The target is a BTB domain-containing protein from Amniota, possibly a single domain of it.

Target sequence: MACVACPRVGDSPFSSDKHAHLILAQMNKMRCGHNFCDVQLQVGEEAFKVHRLVLAASSPYFAALFTGGMKESSKDVVQILGVEAGIFQMLLDFIYTGIFTFVCYSE

Starting binder sequence: GRRRRRRVIAKVKAGVPPQIFFSGFPGQPFLQGIFPSENLEELAENLRKLIELLKKSPEYKELAEALEEALKEVEEEISQ

Backbone model:
Amino acid sequence: MACVACPRVGDSPFSSDKHAHLILAQMNKMRCGHNFCDVQLQVGEEAFKVHRLVLAASSPYFAALFTGGMKESSKDVVQILGVEAGIFQMLLDFIYTGIFTFVCYSE
Amino acid sequence: GRRRRRRVIAKVKAGVPPQIFFSGFPGQPFLQGIFPSENLEELAENLRKLIELLKKSPEYKELAEALEEALKEVEEEISQ
């Protein structure tokens, strides 16, 4: 039976679900406060300040987007095409929280 | 009419059945990352758009499936 006294149990970058969620929650707080954001994503008329690392870790699409833009991919603004800003905001919030939460009204 | 607007809250994450509350009681607290829709039809349409986007990336397969389950529940509620 493997002992879990070592902080790096199983050599997984996700050694604990609670720990990963706590780290992500802190990154989301940083996003909301615009702390450490290193890129702005332009989607139609809307702009979103985010962290390249968080998006790249969440999706090969963003990983390729940020590396496929040459050295100037370190520039402040990247254009996102083919998606409505509202839908993109939903995806962005999921990336930073792990949950989609929808609210509407019904009869 | 007799229309009473009920707050519907749906929570969806990969690998678990969606949790949808078709509550007529407005006591639920605000949740981070809320995506408002005017009605169930608009919610269904937003779910469809999101599912289409996610299906372009294989790593989101389980999440897209969870959203499809939520969409099915919403569509059933619309058609009752």
């Amino acid at each position: 039976m493997a002992c879990v006294a070592c902080p790096r149990v199983g050599d997984s970058p996700f050694s604990s679900d609670k720990h990963a969620h706590l780290i992500l929650a802190q990154m989301n707080k940083m996003r909301c406060g615009h702390n450490f954001c290193d890129v702005q994503l332009q989607v139609g008329e809307e702009a979103f300040k985010v962290h390249r690392l968080v998006l790249a870790a969440s999706s090969p699409y963003f990983a390729a987007l940020f590396t496929g833009g040459m050295k100037e991919s370190s520039k402040d603004v990247v254009q996102i095409l083919g998606v409505e800003a509202g839908i993109f905001q939903m995806l962005l919030d999921f990336i930073y929280t792990g949950i989609f939460t929808f609210v509407c009204y019904s009869e | 009419g007799r229309r009473r607007r009920r707050r519907v809250i749906a929570k969806v994450k990969a690998g678990v059945p969606p949790q949808i509350f078709f509550s007529g009681f407005p006591g639920q607290p605000f949740l981070q990352g809320i995506f408002p829709s005017e009605n169930l039809e608009e919610l269904a349409e937003n779910l469809r758009k999101l599912i289409e986007l996610l299906k372009k990336s294989p790593e989101y397969k389980e999440l897209a499936e969870a959203l499809e389950e939520a969409l099915k529940e919403v569509e059933e509620e619309i058609s009752q």

Nothing here was measured: every structure and every effect on binding is a computed prediction.

What happens when the starting binder, the first reference, receives V12A+K49E+L50M?

It is predicted to bind far worse, with no reliable placement on the target. In the reference, binder V12 makes a backbone hydrogen bond to target F100, K49 forms a salt bridge with target E84, and L50 rests against target I87, F100 and F102. A glutamate facing E84 could be repelled, though the trial does not separate the changes.

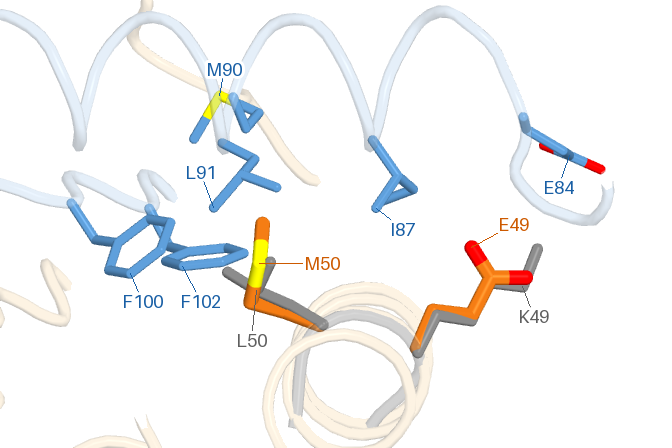
Binder changes L50M and K49E (old side chains gray, new orange) beside target E84, I87, F100 and F102 (blue). Here and below, any dashes link polar atoms that lie close in one sampled model; only those that persist from model to model count as bonds in the text.

How does the binder respond to R6P+K11S+V12A+L67G?

This variant is predicted to bind far worse, and its position is uncertain. Binder R6 pairs backbones with target S106, and proline lacks the amide hydrogen used in strand pairing. Glycine, meanwhile, removes the binder L67 side chain that covers target F100 and F102, and may loosen its helix. Either could contribute.

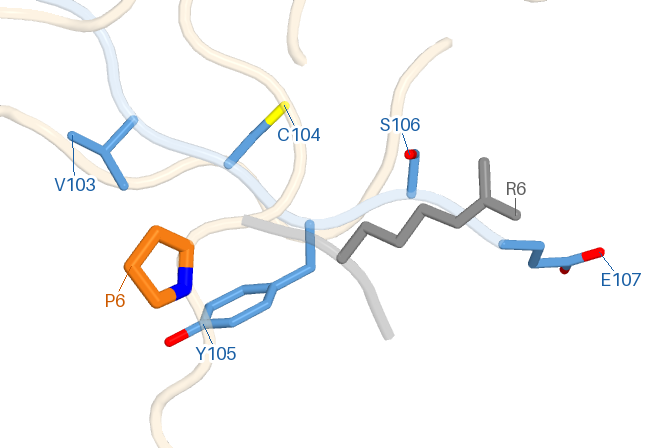
R6P, overlaid on the reference pose, near target Y105, S106 and E107.

What does R5D+Y60K+L63I do?

The design is predicted to bind worse and finds no clear docking position. Binder R5 originally lies against target Y105, Y60 hydrogen bonds to the backbone of target S58, and L63 touches target F94 and F100. Reversing one loop charge or losing the tyrosine ring might disturb these contacts.

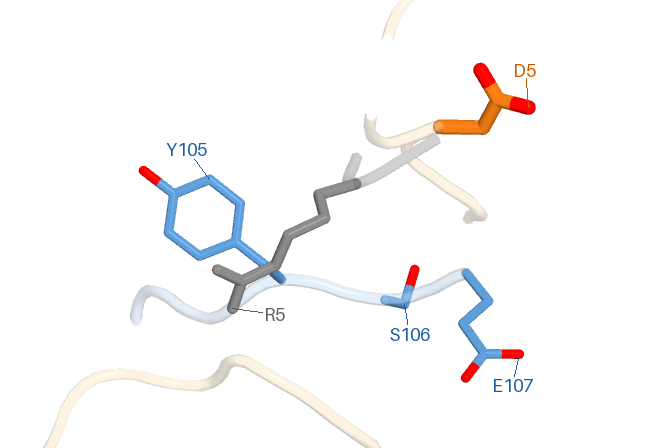
R5D, overlaid on the reference pose, near target Y105, S106 and E107.

What about E59Q alone?

Glutamine here gives a design predicted to bind worse. This binder loop residue still touches target P60, but its hydrogen bond moves from target S59 to the backbone of S58, and binder N46 loses target M90. The side chains are similar in size, so charge or hydrogen bonding may explain the difference.

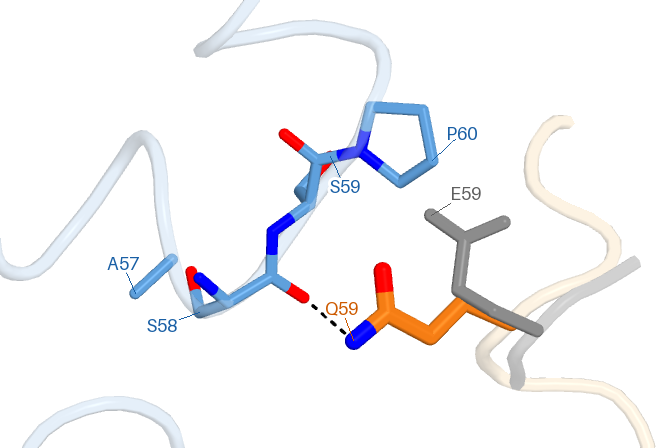
E59Q beside target S58, S59 and P60.

How does F35H affect the design?

It is predicted to bind far better and becomes the reference. F35, in the binder's third strand, lay against target M90, D93, F100 and F102 and paired backbones with T101 and V103. H35 shows no consistent contact in this prediction, while binder P36 gains target V103 and binder E59 loses its hydrogen bond. A more polar ring may suit the neighborhood of acidic D93, but these contacts do not explain the gain.

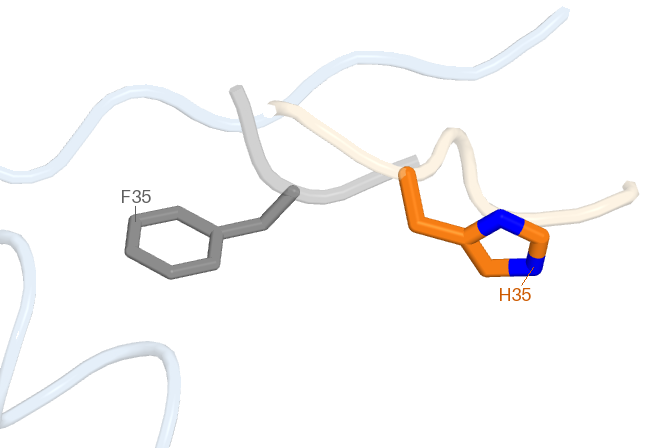
F35H, with the old binder overlaid on the new pose and no target residue near enough to draw.

With H35 in place, what does S37A do?

The variant is predicted to bind far worse and cannot be placed reliably. Binder S37, also in the third strand, hydrogen bonds to target V103 through its backbone. Alanine can do that too, so the contact does not explain the loss; perhaps the hydroxyl supports the binder's local shape.

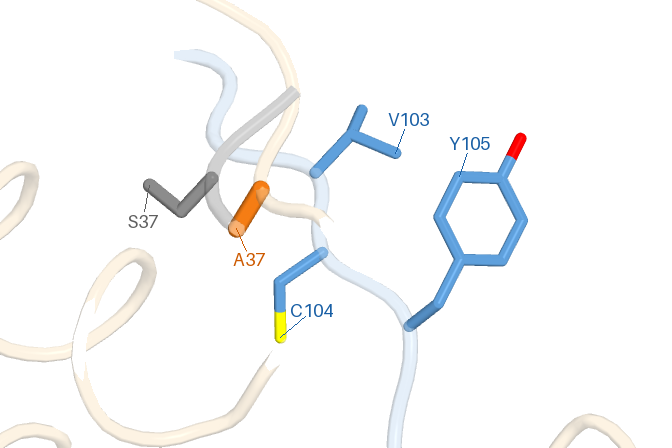
S37A, overlaid on the reference pose, near target V103, C104 and Y105.

What comes of R5I+E38F+E59L?

Together they give a design predicted to bind far worse, with no dependable pose. In the reference, binder R5 touches target Y105, E38 grazes the same ring, and E59 meets target P60. All are charged loop residues, and hydrophobic replacements may find too little shelter there.

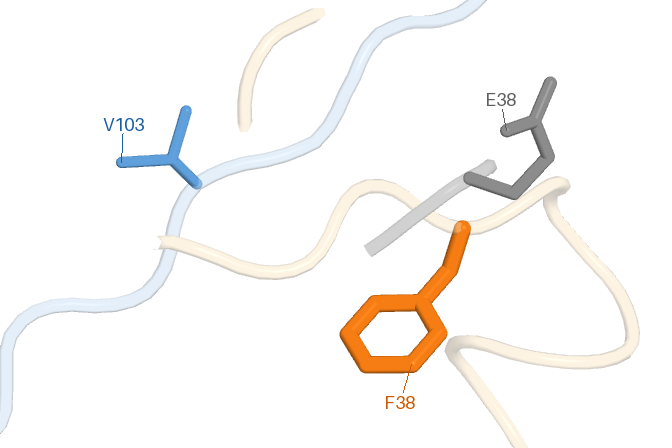
E38F, overlaid on the reference pose, near target V103.

How does A10K+P29A+P36L+N46R fare?

It is predicted to bind far worse. Binder K10 keeps alanine's contacts with target F102, L36 adds target C104, and position 29 stays off the interface. However, binder R46 loses target I87, and binder L67 loses F102. Placing positive charges beside this hydrophobic surface may cost more than the added contacts return.

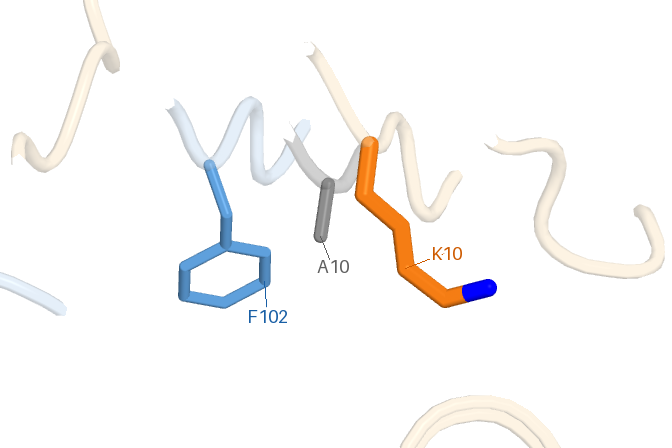
A10K beside target F102.

What is the effect of E59S?

With serine, the binder is predicted to bind worse. Old and new residues both touch target P60, so the contacts offer no explanation. As with E59Q, the loop loses a negative charge, which may be useful in this version of the binder.

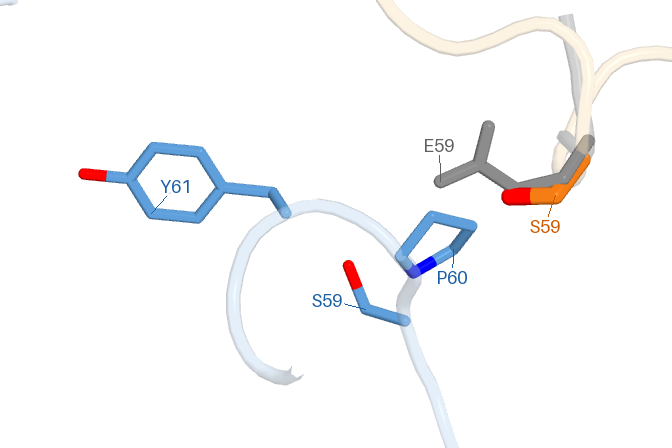
E59S beside target S59, P60 and Y61.

And L40A+E59Y+L63I?

This combination is predicted to bind far worse. L40, in the binder's first helix, sat against target C104 and S106, whereas alanine hardly reaches the surface. Binder Y59 adds target S58 and I63 keeps target F94 and F100, but binder L50 loses target F102. Thinner hydrophobic packing is a plausible cause.

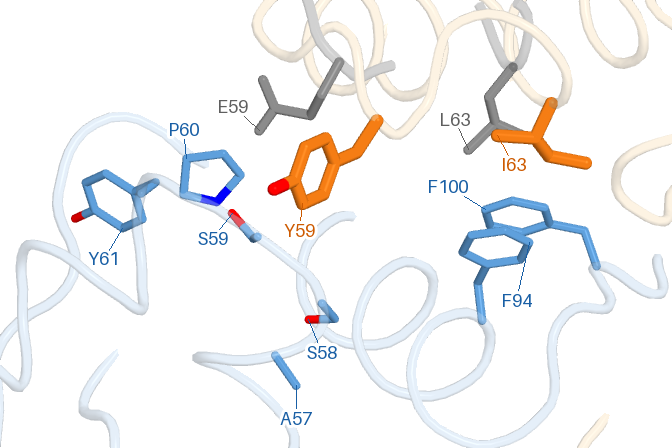
E59Y and L63I beside target S58, P60, F94 and F100.

What follows from A10V+K11I+G33P+S57D?

The design is predicted to bind better, and all four changes enter the reference. In the binder's first strand, V10 keeps its backbone bond and packing with target F102, while I11 touches target I99 instead of T101. In the binder's loops, P33 settles against target D93, and D57 gains a hydrogen bond to target S59. Valine and isoleucine favor strands, which may help, but no single change can take the credit.

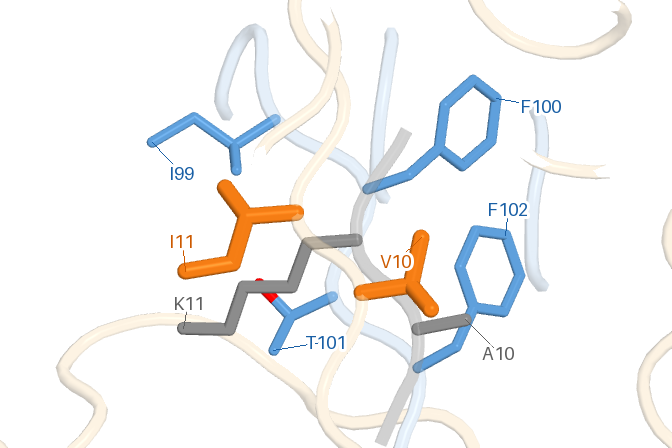
A10V and K11I beside target I99, F100, T101 and F102.

Where does P36Y+E59A+L63I lead?

To a design predicted to bind better, which is carried forward as the reference. Binder Y36 lies against target V103, which proline only grazed; A59 largely withdraws from target P60; and I63 keeps target F94 and F100. Binder H35 also gains a hydrogen bond to target D93, and binder Y60 reaches target F94. These gains may outweigh any cost of removing the glutamate.

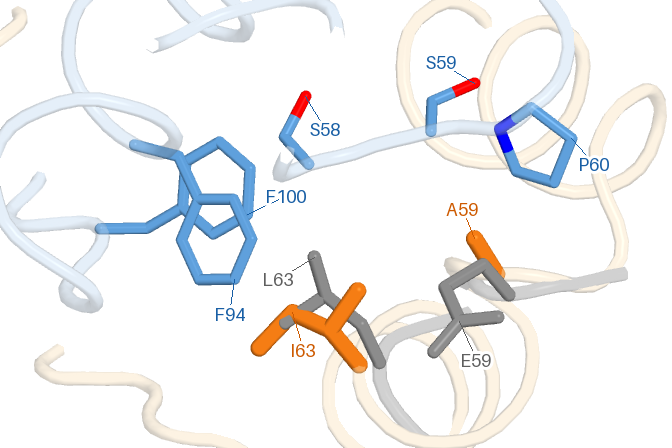
L63I and E59A beside target S59, P60, F94 and F100.

What does the binder make of L53I?

It is predicted to bind about as well as before, so the reference keeps leucine. This position in the binder's first helix retains target V83 but loses L91. That contact may be dispensable while the side chain stays hydrophobic.

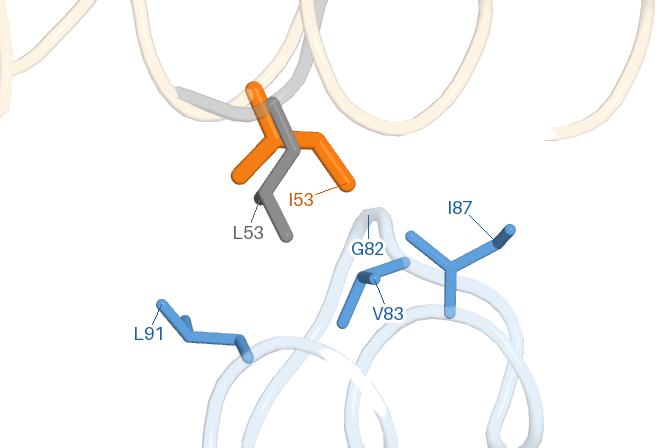
L53I beside target V83, I87 and L91.

How does V8L+L40M+I63Q compare with the reference?

The variant is predicted to bind worse. Binder L8 preserves the contacts with target C104, while M40 keeps that residue but loses target S106. Binder Q63 still meets target F94 and F100, now with a polar amide that probably suits those rings less well than isoleucine does.

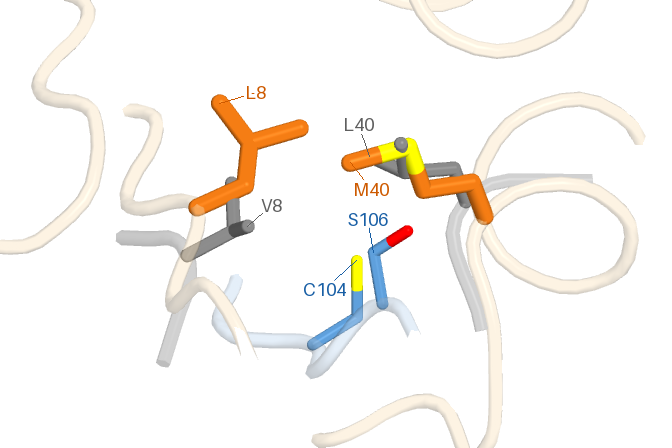
V8L and L40M beside target C104 and S106.

What happens with V8Y+V10N+P33R+Y60H?

The binder is predicted to bind far worse, and it shifts on the target. Its positions 8, 10 and 12 lose their backbone bonds to target C104, F102 and F100, and its H60 only brushes target S58, L91 and F94. Binder R33 gains a salt bridge to target D93 but sits near the like-charged target R31. Disrupted strand pairing probably contributes to the loss.

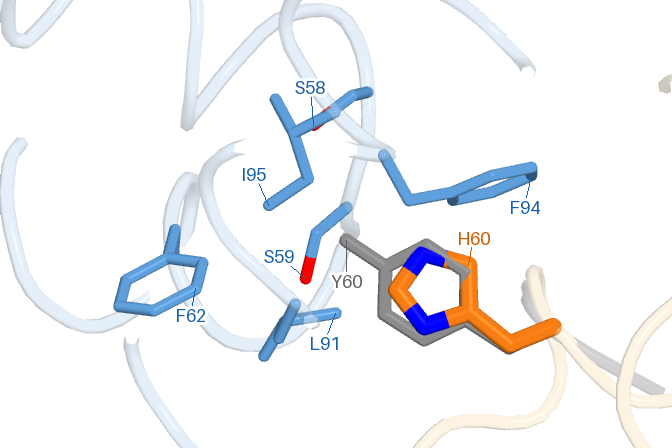
Y60H beside target S58, S59, L91 and F94.

What does a trial of R6M+Y60I+L67Q show?

This design is predicted to bind far worse. Binder M6 keeps only the backbone bond to target S106. Binder I60 loses tyrosine's hydrogen bond to target S58 and most of its packing, and Q67 loses target F100. Less complete cover of the target's hydrophobic surface is a likely reason.

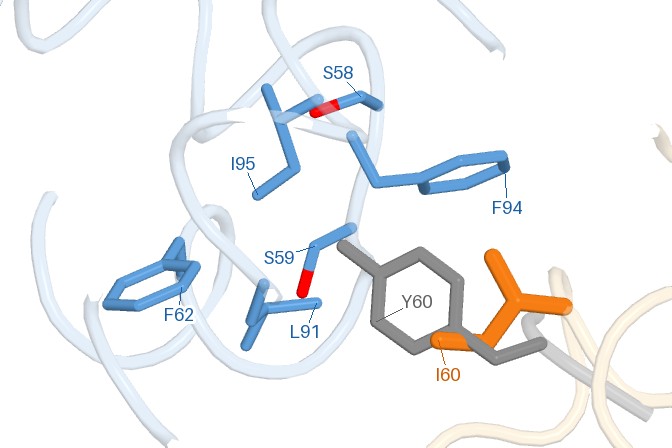
Y60I beside target S58, L91, F94 and I95.

What results from R5H+V12S+S37A+L40D?

The result is predicted to bind worse. Pairing slips along the binder's first strand: H5 and R7 take over the backbone bonds to target S106 and C104 from binder R6 and V8, and position 12 loses its bond to target F100. Binder A37 keeps its bond to target V103, but D40 scarcely reaches target C104 and S106. Both the slippage and the lost leucine packing could matter.

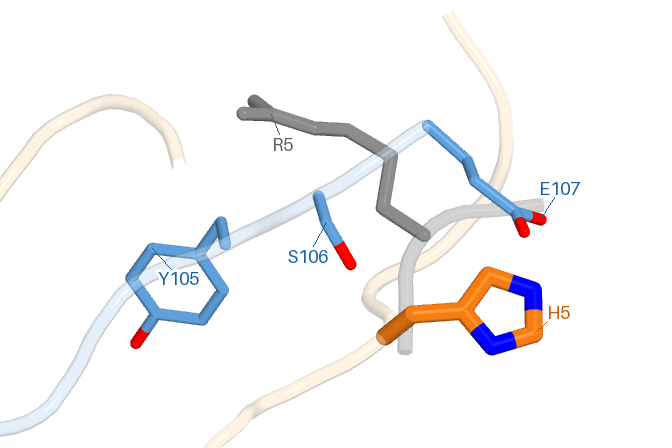
R5H beside target Y105, S106 and E107.

How does Q28P+Y60F+I63V+A66R turn out?

Predicted binding is essentially unchanged, and the reference stays. Binder F60 gives up the hydrogen bond to target S58 but keeps target S59, L91 and F94 and adds I95. Binder V63 still meets target F94 and F100, while positions 28 and 66 remain off the interface. This suggests that the ring of binder Y60 matters more than its hydroxyl.

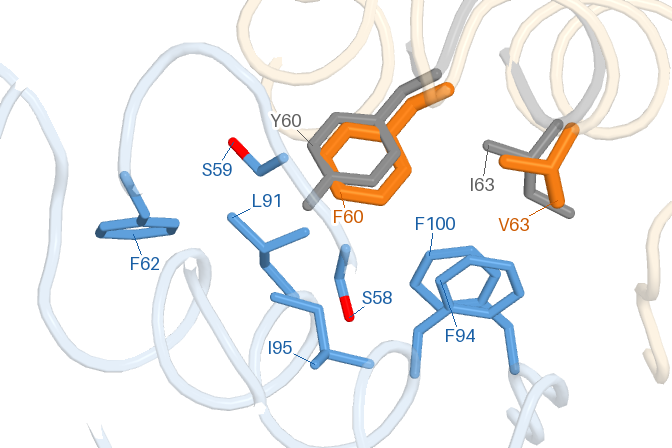
Y60F and I63V beside target L91, F94, I95 and F100.

What does V10L+Q32N+L50N+A59M bring?

The design is predicted to bind worse. Binder L10 and N32 keep their predecessors' contacts, and M59 rests against target S58 and P60. Binder N50, however, holds only target M90, losing I87, F100 and F102, and binder L67 also loses F102. A short polar side chain probably fills this hydrophobic site poorly, although the trial does not isolate it.

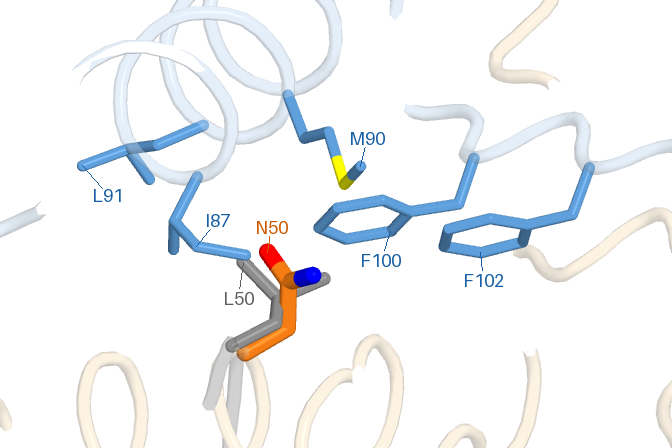
L50N beside target I87, M90, F100 and F102.

Which design is best overall?

It is the reference carrying A10V+K11I+G33P+F35H+P36Y+S57D+E59A+L63I, which is predicted to bind far better than the start and has a confidently modelled interface.

Final binder sequence: GRRRRRRVIVIVKAGVPPQIFFSGFPGQPFLQPIHYSENLEELAENLRKLIELLKKDPAYKEIAEALEEALKEVEEEISQ

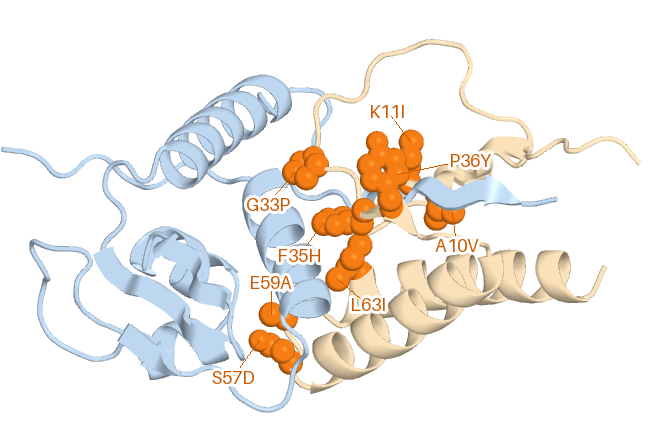
The final complex, with the target pale blue, the binder pale orange and side chains that differ from the start as orange spheres.

What does this target want from a binder?

The predictions favor backbone pairing along both edges of the target's strand. Binder positions 6, 8, 10 and 12 pair with target S106, C104, F102 and F100, with compact valines at the last three, while binder H35 and S37 pair with the edge bearing target T101 and V103. Single changes support histidine over phenylalanine at 35, where it ultimately hydrogen bonds to target D93, and serine over alanine at 37.

They also favor hydrophobic cover from the binder's helices: L40 on target C104, L50 on target I87, M90, F100 and F102, and aliphatic side chains at 63 and 67 over target F94, F100 and F102. Binder position 60 appears to suit tyrosine or phenylalanine, and 53 accepts leucine or isoleucine. Binder P33, Y36 and D57 add contacts, though each arrived with other changes.

The predictions disfavor designs that shift the strand pairing, put polar residues at binder positions 40, 50, 63 or 67, or cut L40 or L67 down to a tiny residue. Those warnings come from combined changes, so they are firmer as a pattern than for any one position.